Client: The target is an NADP-dependent oxidoreductase domain-containing protein from the FCB group, possibly just one domain of it.

Target: MKYRTLGQTGLRVSEIGLGAFPISGMQERSDRESFGWTGTEDAESIALIHRCEALGVNLIDTAEGYVDGHSEVLTGRALEGRRSRWVVATKVQPNLGIAEDEMNIGALRDRLHQACHDSLERIKTDYIDVYQLHAIPYDWAMETVMEVLEKLKQDGKIRWYFDQ

Starting minibinder: MFYFELFIRVNKNDEEERRKGKEAADEFKKLVDDGGDDDLDSFVKEFPDDGDDDDIRIAFGFAMNKSAIPLFLELLDFLVDLQ

Structure prediction before any mutation:
């Protein structure tokens, strides 16, 4: 396995990575469109993550919205006792769950702090290595979002963040 | 059913790494064509790597059911050897 620095982070990351998310978009309740995890598939998924680890993969990329948080929960289960071996990347959508008429600087700030807290809880970890920002919904929000991300970094909850 | 993707990180400005990306994509297509059942959904996509470098990710994904797991493991072994 070859390793390369991720951007300017100083993180040594495998050239092969694992993305843990549904491709179907789990927004519909149809059985065909809801190919989420079952208890049986969780064990197979965990074994797959461990096989990747055994071959030297150390990057796993997930998100808060994947399978209604189940992707992050599975990541935490797979990485139990192994957390320091992995670079964990996850994502936040800043406006998720906030109605447009309820959106303001305070609501956005509270959402981002809560979102990070919930991701840490689901993954069962004290820190996220890479925190990706899916979208900034408003031009006025950019400064507030970056201020919160910098605070989360200063508090040791995230190591690096990117606006992708 | 759960979806995983494997991705390789490739310097988009390096011809040898672009060839490696093509070899990975060709092997993925072969694995899907030879080993998948009629219900196997698969994809290839490219997107920027994190952190503002010249790197891209080439991602290969299957709809993960019991019959797709061997294909995923074969691809993983191929990608490791390709490195």
């Amino acid at each position: 396995m070859k390793y390369r620095t991720l951007g300017q982070t100083g993180l040594r990351v495998s050239e092969i990575g694992l993305g843990a998310f549904p491709i179907s978009g789990m927004q519909e309740r149809s059985d065909r469109e809801s190919f989420g995890w079952t208890g049986t598939e969780d064990a197979e998924s965990i074994a797959l993550i461990h096989r990747c680890e055994a071959l030297g993969v150390n990057l796993i990329d997930t998100a808060e919205g994947y399978v209604d948080g189940h992707s992050e929960v599975l990541t935490g289960r797979a990485l139990e006792g192994r957390r320091s071996r992995w670079v964990v990347a996850t994502k936040v959508q800043p406006n998720l769950g906030i109605a447009e008429d309820e959106m303001n600087i305070g609501a956005l700030r509270d959402r981002l702090h809560q979102a990070c807290h919930d991701s840490l809880e689901r993954i069962k970890t004290d820190y996220i290595d890479v925190y990706q920002l899916h979208a900034i919904p408003y031009d006025w929000a950019m400064e507030t979002v970056m201020e919160v991300l910098e605070k989360l970094k200063q508090d040791g909850k995230i190591r690096w963040y990117f606006d992708q | 059913m759960f979806y995983f993707e494997l991705f390789i990180r490739v310097n988009k400005n390096d011809e040898e790494e672009r060839r490696k990306g093509k070899e990975a994509a060709d092997e993925f297509k072969k694995l899907v064509d030879d080993g998948g059942d009629d219900d196997l959904d698969s994809f290839v996509k490219e997107f920027p790597d994190d952190g503002d470098d010249d790197d891209i990710r080439i991602a290969f994904g299957f709809a993960m059911n019991k019959s797709a797991i061997p294909l995923f493991l074969e691809l993983l072994d191929f990608l490791v050897d390709l490195q």

How does the binder sit?

Consultant: Every structure and outcome here is predicted rather than measured. The binder's first strand pairs with the target backbone at Gly17, Gly19 and Phe21. Its second helix lies against target Leu48, Cys52 and Leu55, while a loop reaches target Gln132 and Phe162.

Client: Each step mutates the parent, the best design so far. What about Phe2Tyr, Phe4Ile and Ala63Ile?

Consultant: Phe2 packs against target Ala20 and Leu74, Phe4 among target Leu18, Leu48 and Ile49, and Ala63 grazes target Ile23. The step is computed to be neutral, so the parent stays. Tyr2 hydrogen-bonds to target Glu44 and Ile63 reaches target Phe35, perhaps compensating for Ile4 retaining only target Leu48.

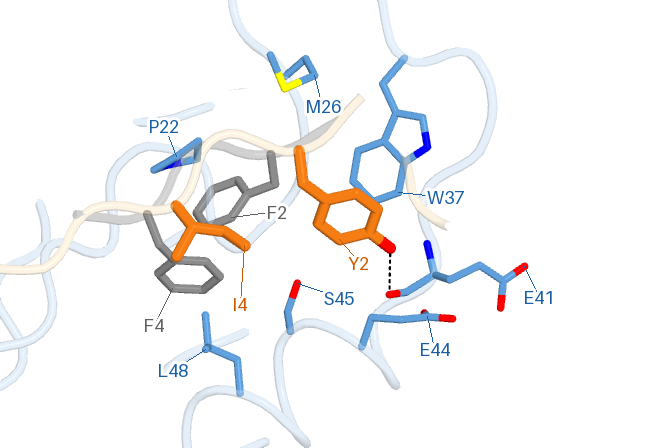
Phe2Tyr and Phe4Ile near target Glu44 and Leu48, with old side chains gray, new ones orange and target residues blue. In every panel, a dashed line is a polar contact in that particular model; only those that persist from model to model count as bonds in the text.

Client: Leu6Asn, Ile8Glu and Leu73Thr?

Consultant: Leu6 and Ile8 brush the target strand around Ile16; Leu73 meets target Leu48 and Arg51. The calculation strongly disfavors the step, and no reliable pose emerges. Making these hydrophobic positions polar may disturb the binder's own core.

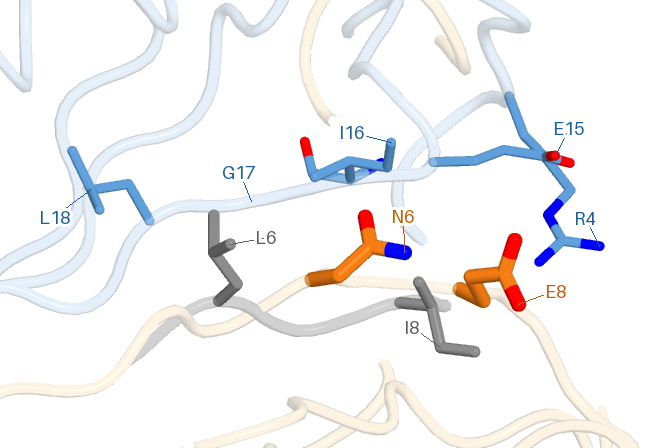
Leu6Asn and Ile8Glu beside target Glu15 through Leu18.

Client: How do Glu5Ala, Phe7Thr and Phe72Leu fare?

Consultant: Glu5 and Phe7 pair with target Gly19 and Gly17; Phe72 covers target Leu18, Leu48 and Cys52. The calculation is indifferent, leaving the parent in place. Leu72 keeps only target Leu48, but both strand pairings survive, presumably because they use backbone atoms.

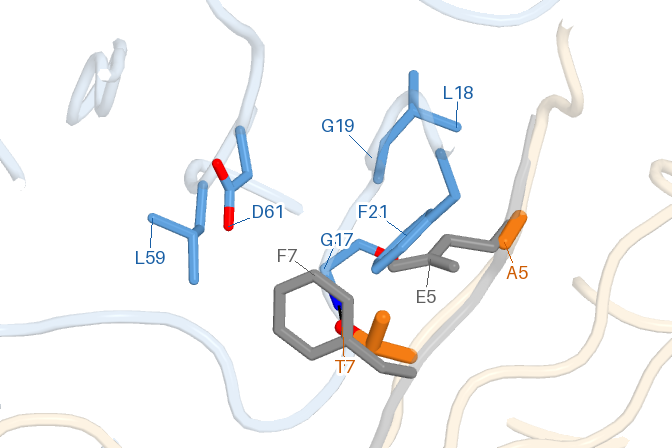
Phe7Thr and Glu5Ala near target Gly17, Gly19 and Phe21.

Client: And Phe4Met, Asp52Tyr and Lys66Ser?

Consultant: Phe4 occupies its hydrophobic patch, Asp52 has no stable contact, and Lys66 skims target Glu44. These are computed to be neutral and are not kept. Met4 packs against target Ser45 and Ile49, and Tyr52 hydrogen-bonds to target Gly7, possibly offsetting the lost ring contacts.

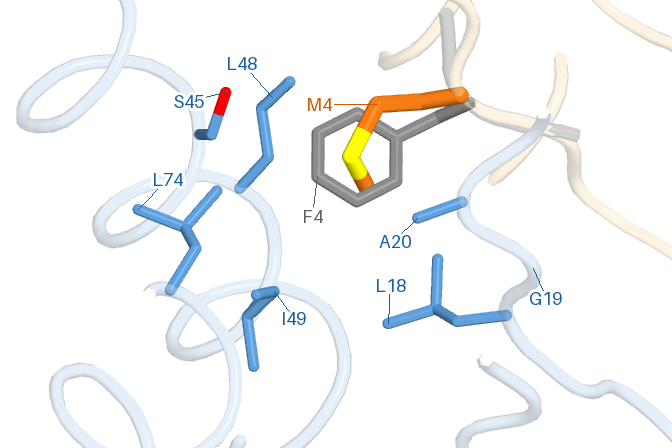
Phe4Met among target Leu18, Ser45, Leu48 and Ile49.

Client: What of Phe4Arg, Glu5Tyr and Asp77Pro?

Consultant: Phe4 and Glu5 line the paired strand, and Asp77 forms a salt bridge with target Arg51. The step is computed to be strongly unfavorable, with no dependable placement. A buried charge or a helix-breaking proline could explain it, though the tyrosine may contribute.

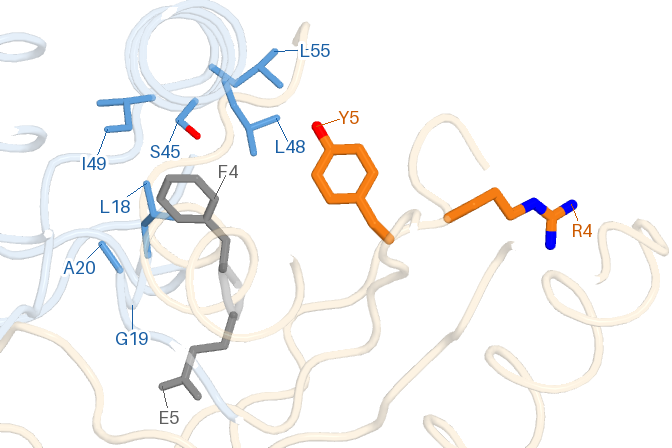
Phe4Arg and Glu5Tyr near target Leu18, Gly19 and Leu48.

Client: Phe2Ala, Phe4Leu and Glu17Gln?

Consultant: Both rings lie against target Ala20, and Glu17 forms a salt bridge with target Arg4. This step is favored by the calculation and becomes the parent. Ala2 meets target Trp37, Leu4 contacts target Leu18 and Leu48, and Gln17 gives up the bridge. Smaller side chains may let the binder settle, as its Ile69 now reaches target Leu48, but no mutation is isolated.

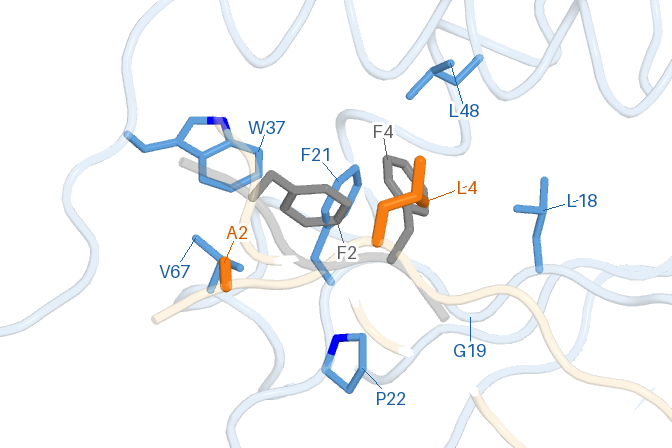
Phe4Leu and Phe2Ala near target Leu18, Trp37 and Leu48.

Client: From that parent, Ile69Glu, Asp77Val and Leu79Ala?

Consultant: Ile69 rests against target Glu44 and Leu48, Asp77 now only grazes target Arg51, and Leu79 touches target Ile16. The set is strongly disfavored by the calculation, and the pose becomes uncertain. Glu69 might repel target Glu44, while Ala79 would remove hydrophobic surface.

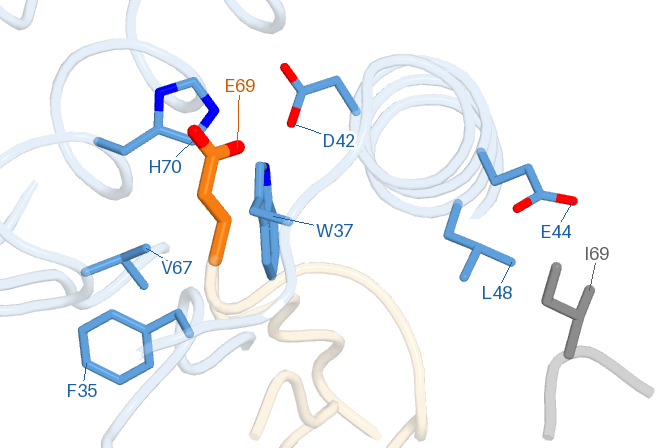
Ile69Glu near target Glu44 and Leu48.

Client: What happens with Glu5Tyr, Arg9Asn and Leu79Tyr?

Consultant: Glu5 pairs with target Gly19, Arg9 hydrogen-bonds to the backbone of target Arg4, Thr5 and Val13, and Leu79 meets target Ile16. Together they are computed to be highly unfavorable, without a trustworthy pose. Tyrosines may crowd the interface, and asparagine lacks arginine's reach.

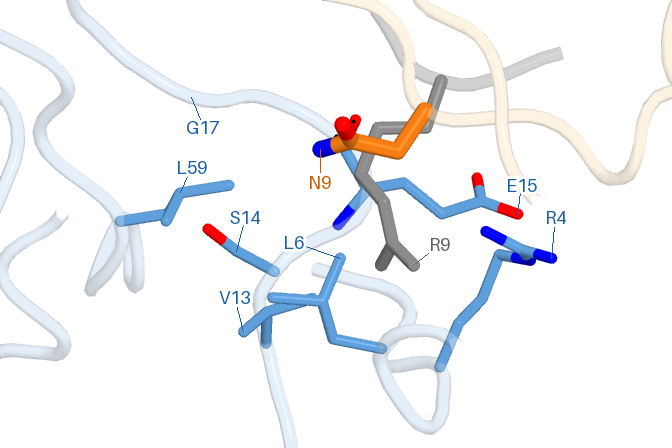
Arg9Asn near target Arg4, Val13 and Glu15.

Client: Leu4Met, Leu6Val and Arg57Glu?

Consultant: Leu4 contacts target Leu18 and Leu48, Leu6 brushes the target strand, and Arg57 forms a salt bridge with target Asp61. The calculation heavily disfavors this combination. Met4 meets target Leu48 and Ile49, Val6 remains marginal, and Glu57 loses contact. The broken bridge may matter, as may poorer packing inside the binder.

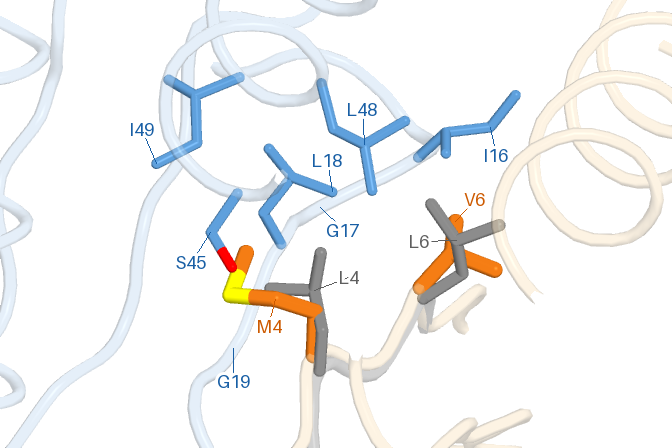
Leu4Met and Leu6Val near target Ile16, Leu18 and Leu48.

Client: How about Arg9Met, Ile69Met and Gln83Glu?

Consultant: Arg9 holds the target backbone, Ile69 meets target Glu44 and Leu48, and Gln83 touches target Lys2 and Ile16. The result is computed to be unfavorable. Met9 keeps its pairing with target Glu15 but lacks side-chain hydrogen bonds, Met69 hardly makes contact, and Glu83 approaches the negative charge of target Glu15. Any of these could contribute.

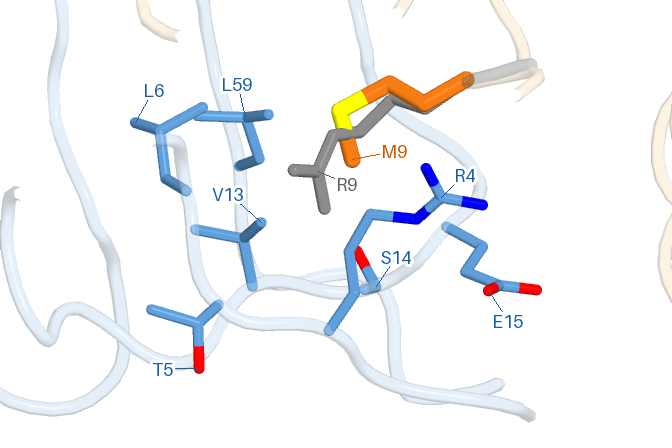
Arg9Met near target Arg4, Thr5, Val13 and Glu15.

Client: Tyr3Leu, Asp55Thr and Gln83Ala?

Consultant: Tyr3 pairs with the backbone of target Pro22, Asp55 bridges to target Arg4, and Gln83 hydrogen-bonds to target Lys2. The calculation has no preference, so the parent stands. Leu3 packs against target Pro22, Ala83 against target Ile16, and Thr55 loses the bridge. Those polar contacts appear dispensable.

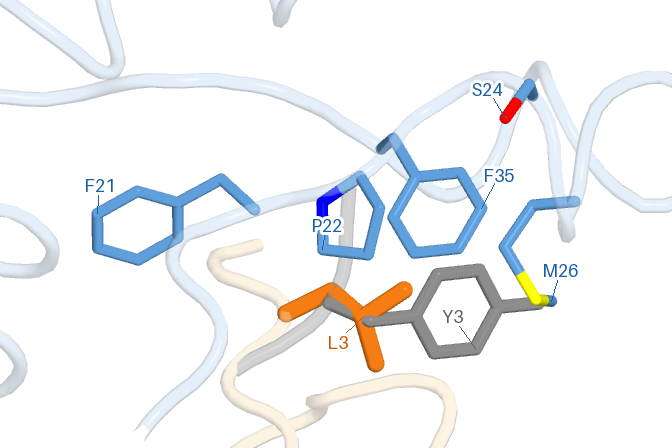
Tyr3Leu near target Phe21, Pro22 and Ser24.

Client: And Leu4Met, Phe7Ile and Leu73Asn?

Consultant: Leu4 and Phe7 both touch target Leu18, while Leu73 meets target Leu48 and Arg51. This is computed to be neutral and is not adopted. Met4 keeps target Leu18, Ile7 stays paired with target Gly17, and Asn73 hydrogen-bonds to target Arg51. Met4 thus seems an unlikely sole cause of the ninth step's loss.

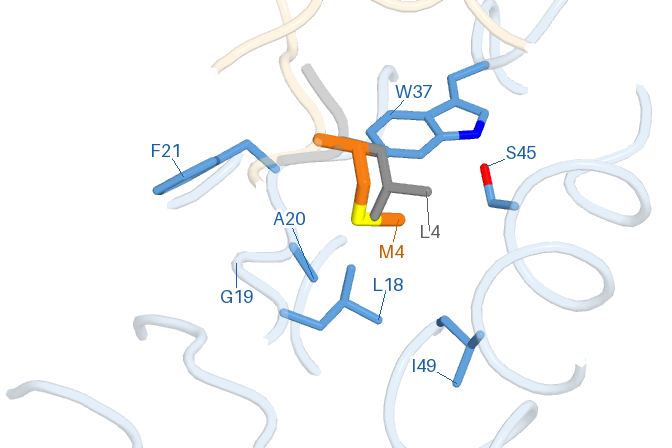
Leu4Met near target Leu18, Ser45 and Ile49.

Client: What about Glu5Asp, Asp50Asn and Arg57Glu?

Consultant: Glu5 pairs with target Gly19, Asp50 contacts target Leu6, Val130, Gln132 and Phe162, and Arg57 bridges to target Asp61. These are disfavored by the calculation. Asp5 stays paired, Asn50 retains only target Phe162, and Glu57 faces target Asp61. Losing that salt bridge plausibly hurts both Arg57Glu designs.

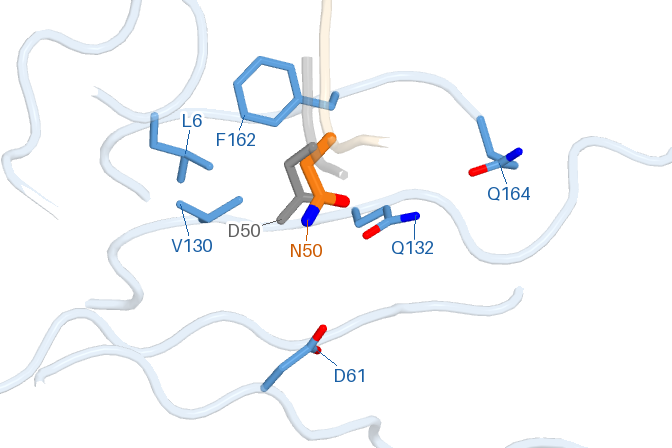
Asp50Asn near target Asp61, Gln132 and Phe162.

Client: Leu6Ala, Asp50Ser and Leu79Tyr?

Consultant: Leu6 skims the target strand, Asp50 lies by target Gln132 and Phe162, and Leu79 touches target Ile16. The step is computed to be very unfavorable. Ser50 keeps only target Gln132, Tyr79 still meets target Ile16, and Ala6 barely makes contact. These shifts hardly explain so large a drop; both leucines may support the binder's fold.

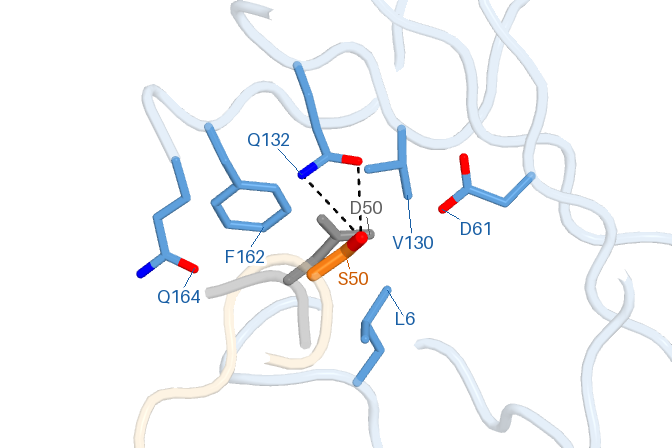
Asp50Ser near target Val130, Gln132 and Phe162.

Client: How do Lys20Arg, Phe72Leu and Leu79Gln do?

Consultant: Lys20 sits near the like-charged target Lys2, Phe72 covers target Leu48 and Cys52, and Leu79 meets target Ile16. The calculation strongly disfavors them and yields no convincing pose. Phe72Leu is tolerated in the third step, on a different parent, so suspicion falls more on Gln79.

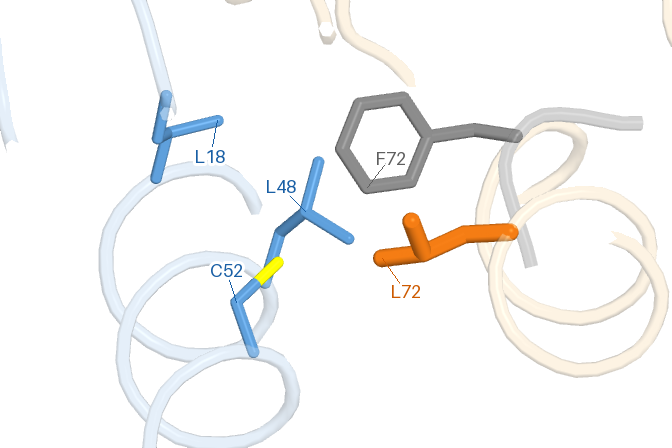
Phe72Leu beside target Leu18, Leu48 and Cys52.

Client: Met1Ser, Phe43Tyr and Gly51Phe?

Consultant: Met1 grazes target Ser24, Phe43 has no stable contact, and Gly51 just brushes target Gly7 and Phe162. The step is computed to be favorable and becomes the parent. Ser1 pairs with the backbone of target Ser24, Tyr43 skims target Pro22, and Phe51 packs among target Leu6, Ala89, Val130, Gln132 and Phe162. Filling that largely hydrophobic patch is a likely reason, though it is not isolated. Binder Arg9 loses its hydrogen bonds, so they seem optional.

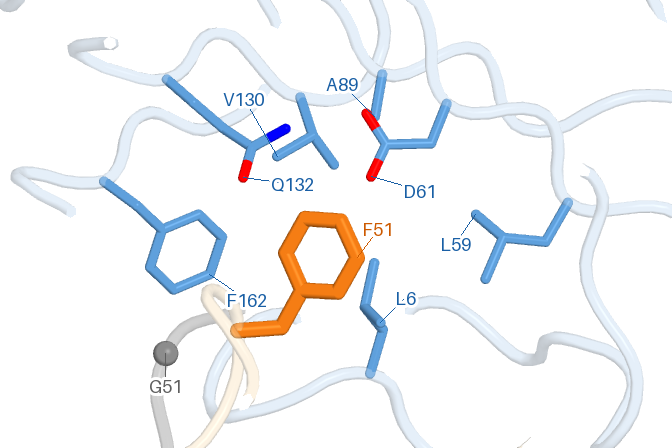
Gly51Phe among target Leu6, Ala89, Val130 and Phe162.

Client: Which design is best overall?

Consultant: This one, with a confidently predicted interface. It carries Phe2Ala, Phe4Leu and Glu17Gln, plus Met1Ser, Phe43Tyr and Gly51Phe.

Final sequence: SAYLELFIRVNKNDEEQRRKGKEAADEFKKLVDDGGDDDLDSYVKEFPDDFDDDDIRIAFGFAMNKSAIPLFLELLDFLVDLQ

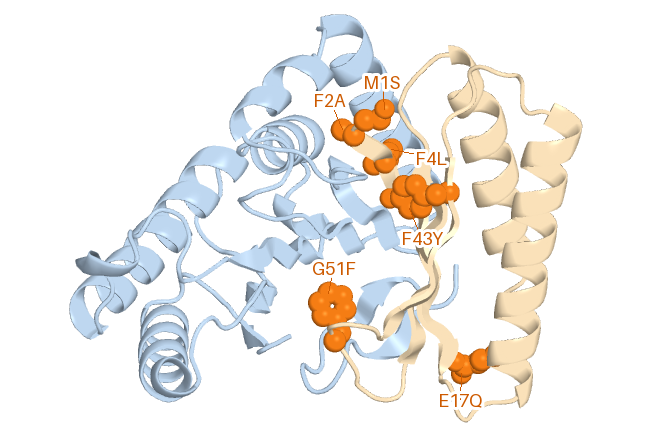
The final complex, with the target pale blue, the binder pale orange and the changed side chains as orange spheres.

Client: What does this target want from a binder?

Consultant: The predictions favor a strand whose positions 3, 5 and 7 pair with target Phe21, Gly19 and Gly17, with some freedom in their side chains. The best design has small residues at binder positions 1 and 2, leucine at 4 against target Leu18 and Leu48, an aromatic at 51 by target Val130 and Phe162, and arginine at 57 opposite target Asp61. Hydrophobic binder residues at 69, 72 and 76 cover the target helix around Leu48 and Cys52.

The predictions also favor keeping binder Leu6 and Leu79, since every step replacing either fares much worse. Tyrosine at 5, charge at 4 or 69, glutamate at 57 and proline in the second helix are best avoided, although each appears only alongside other mutations.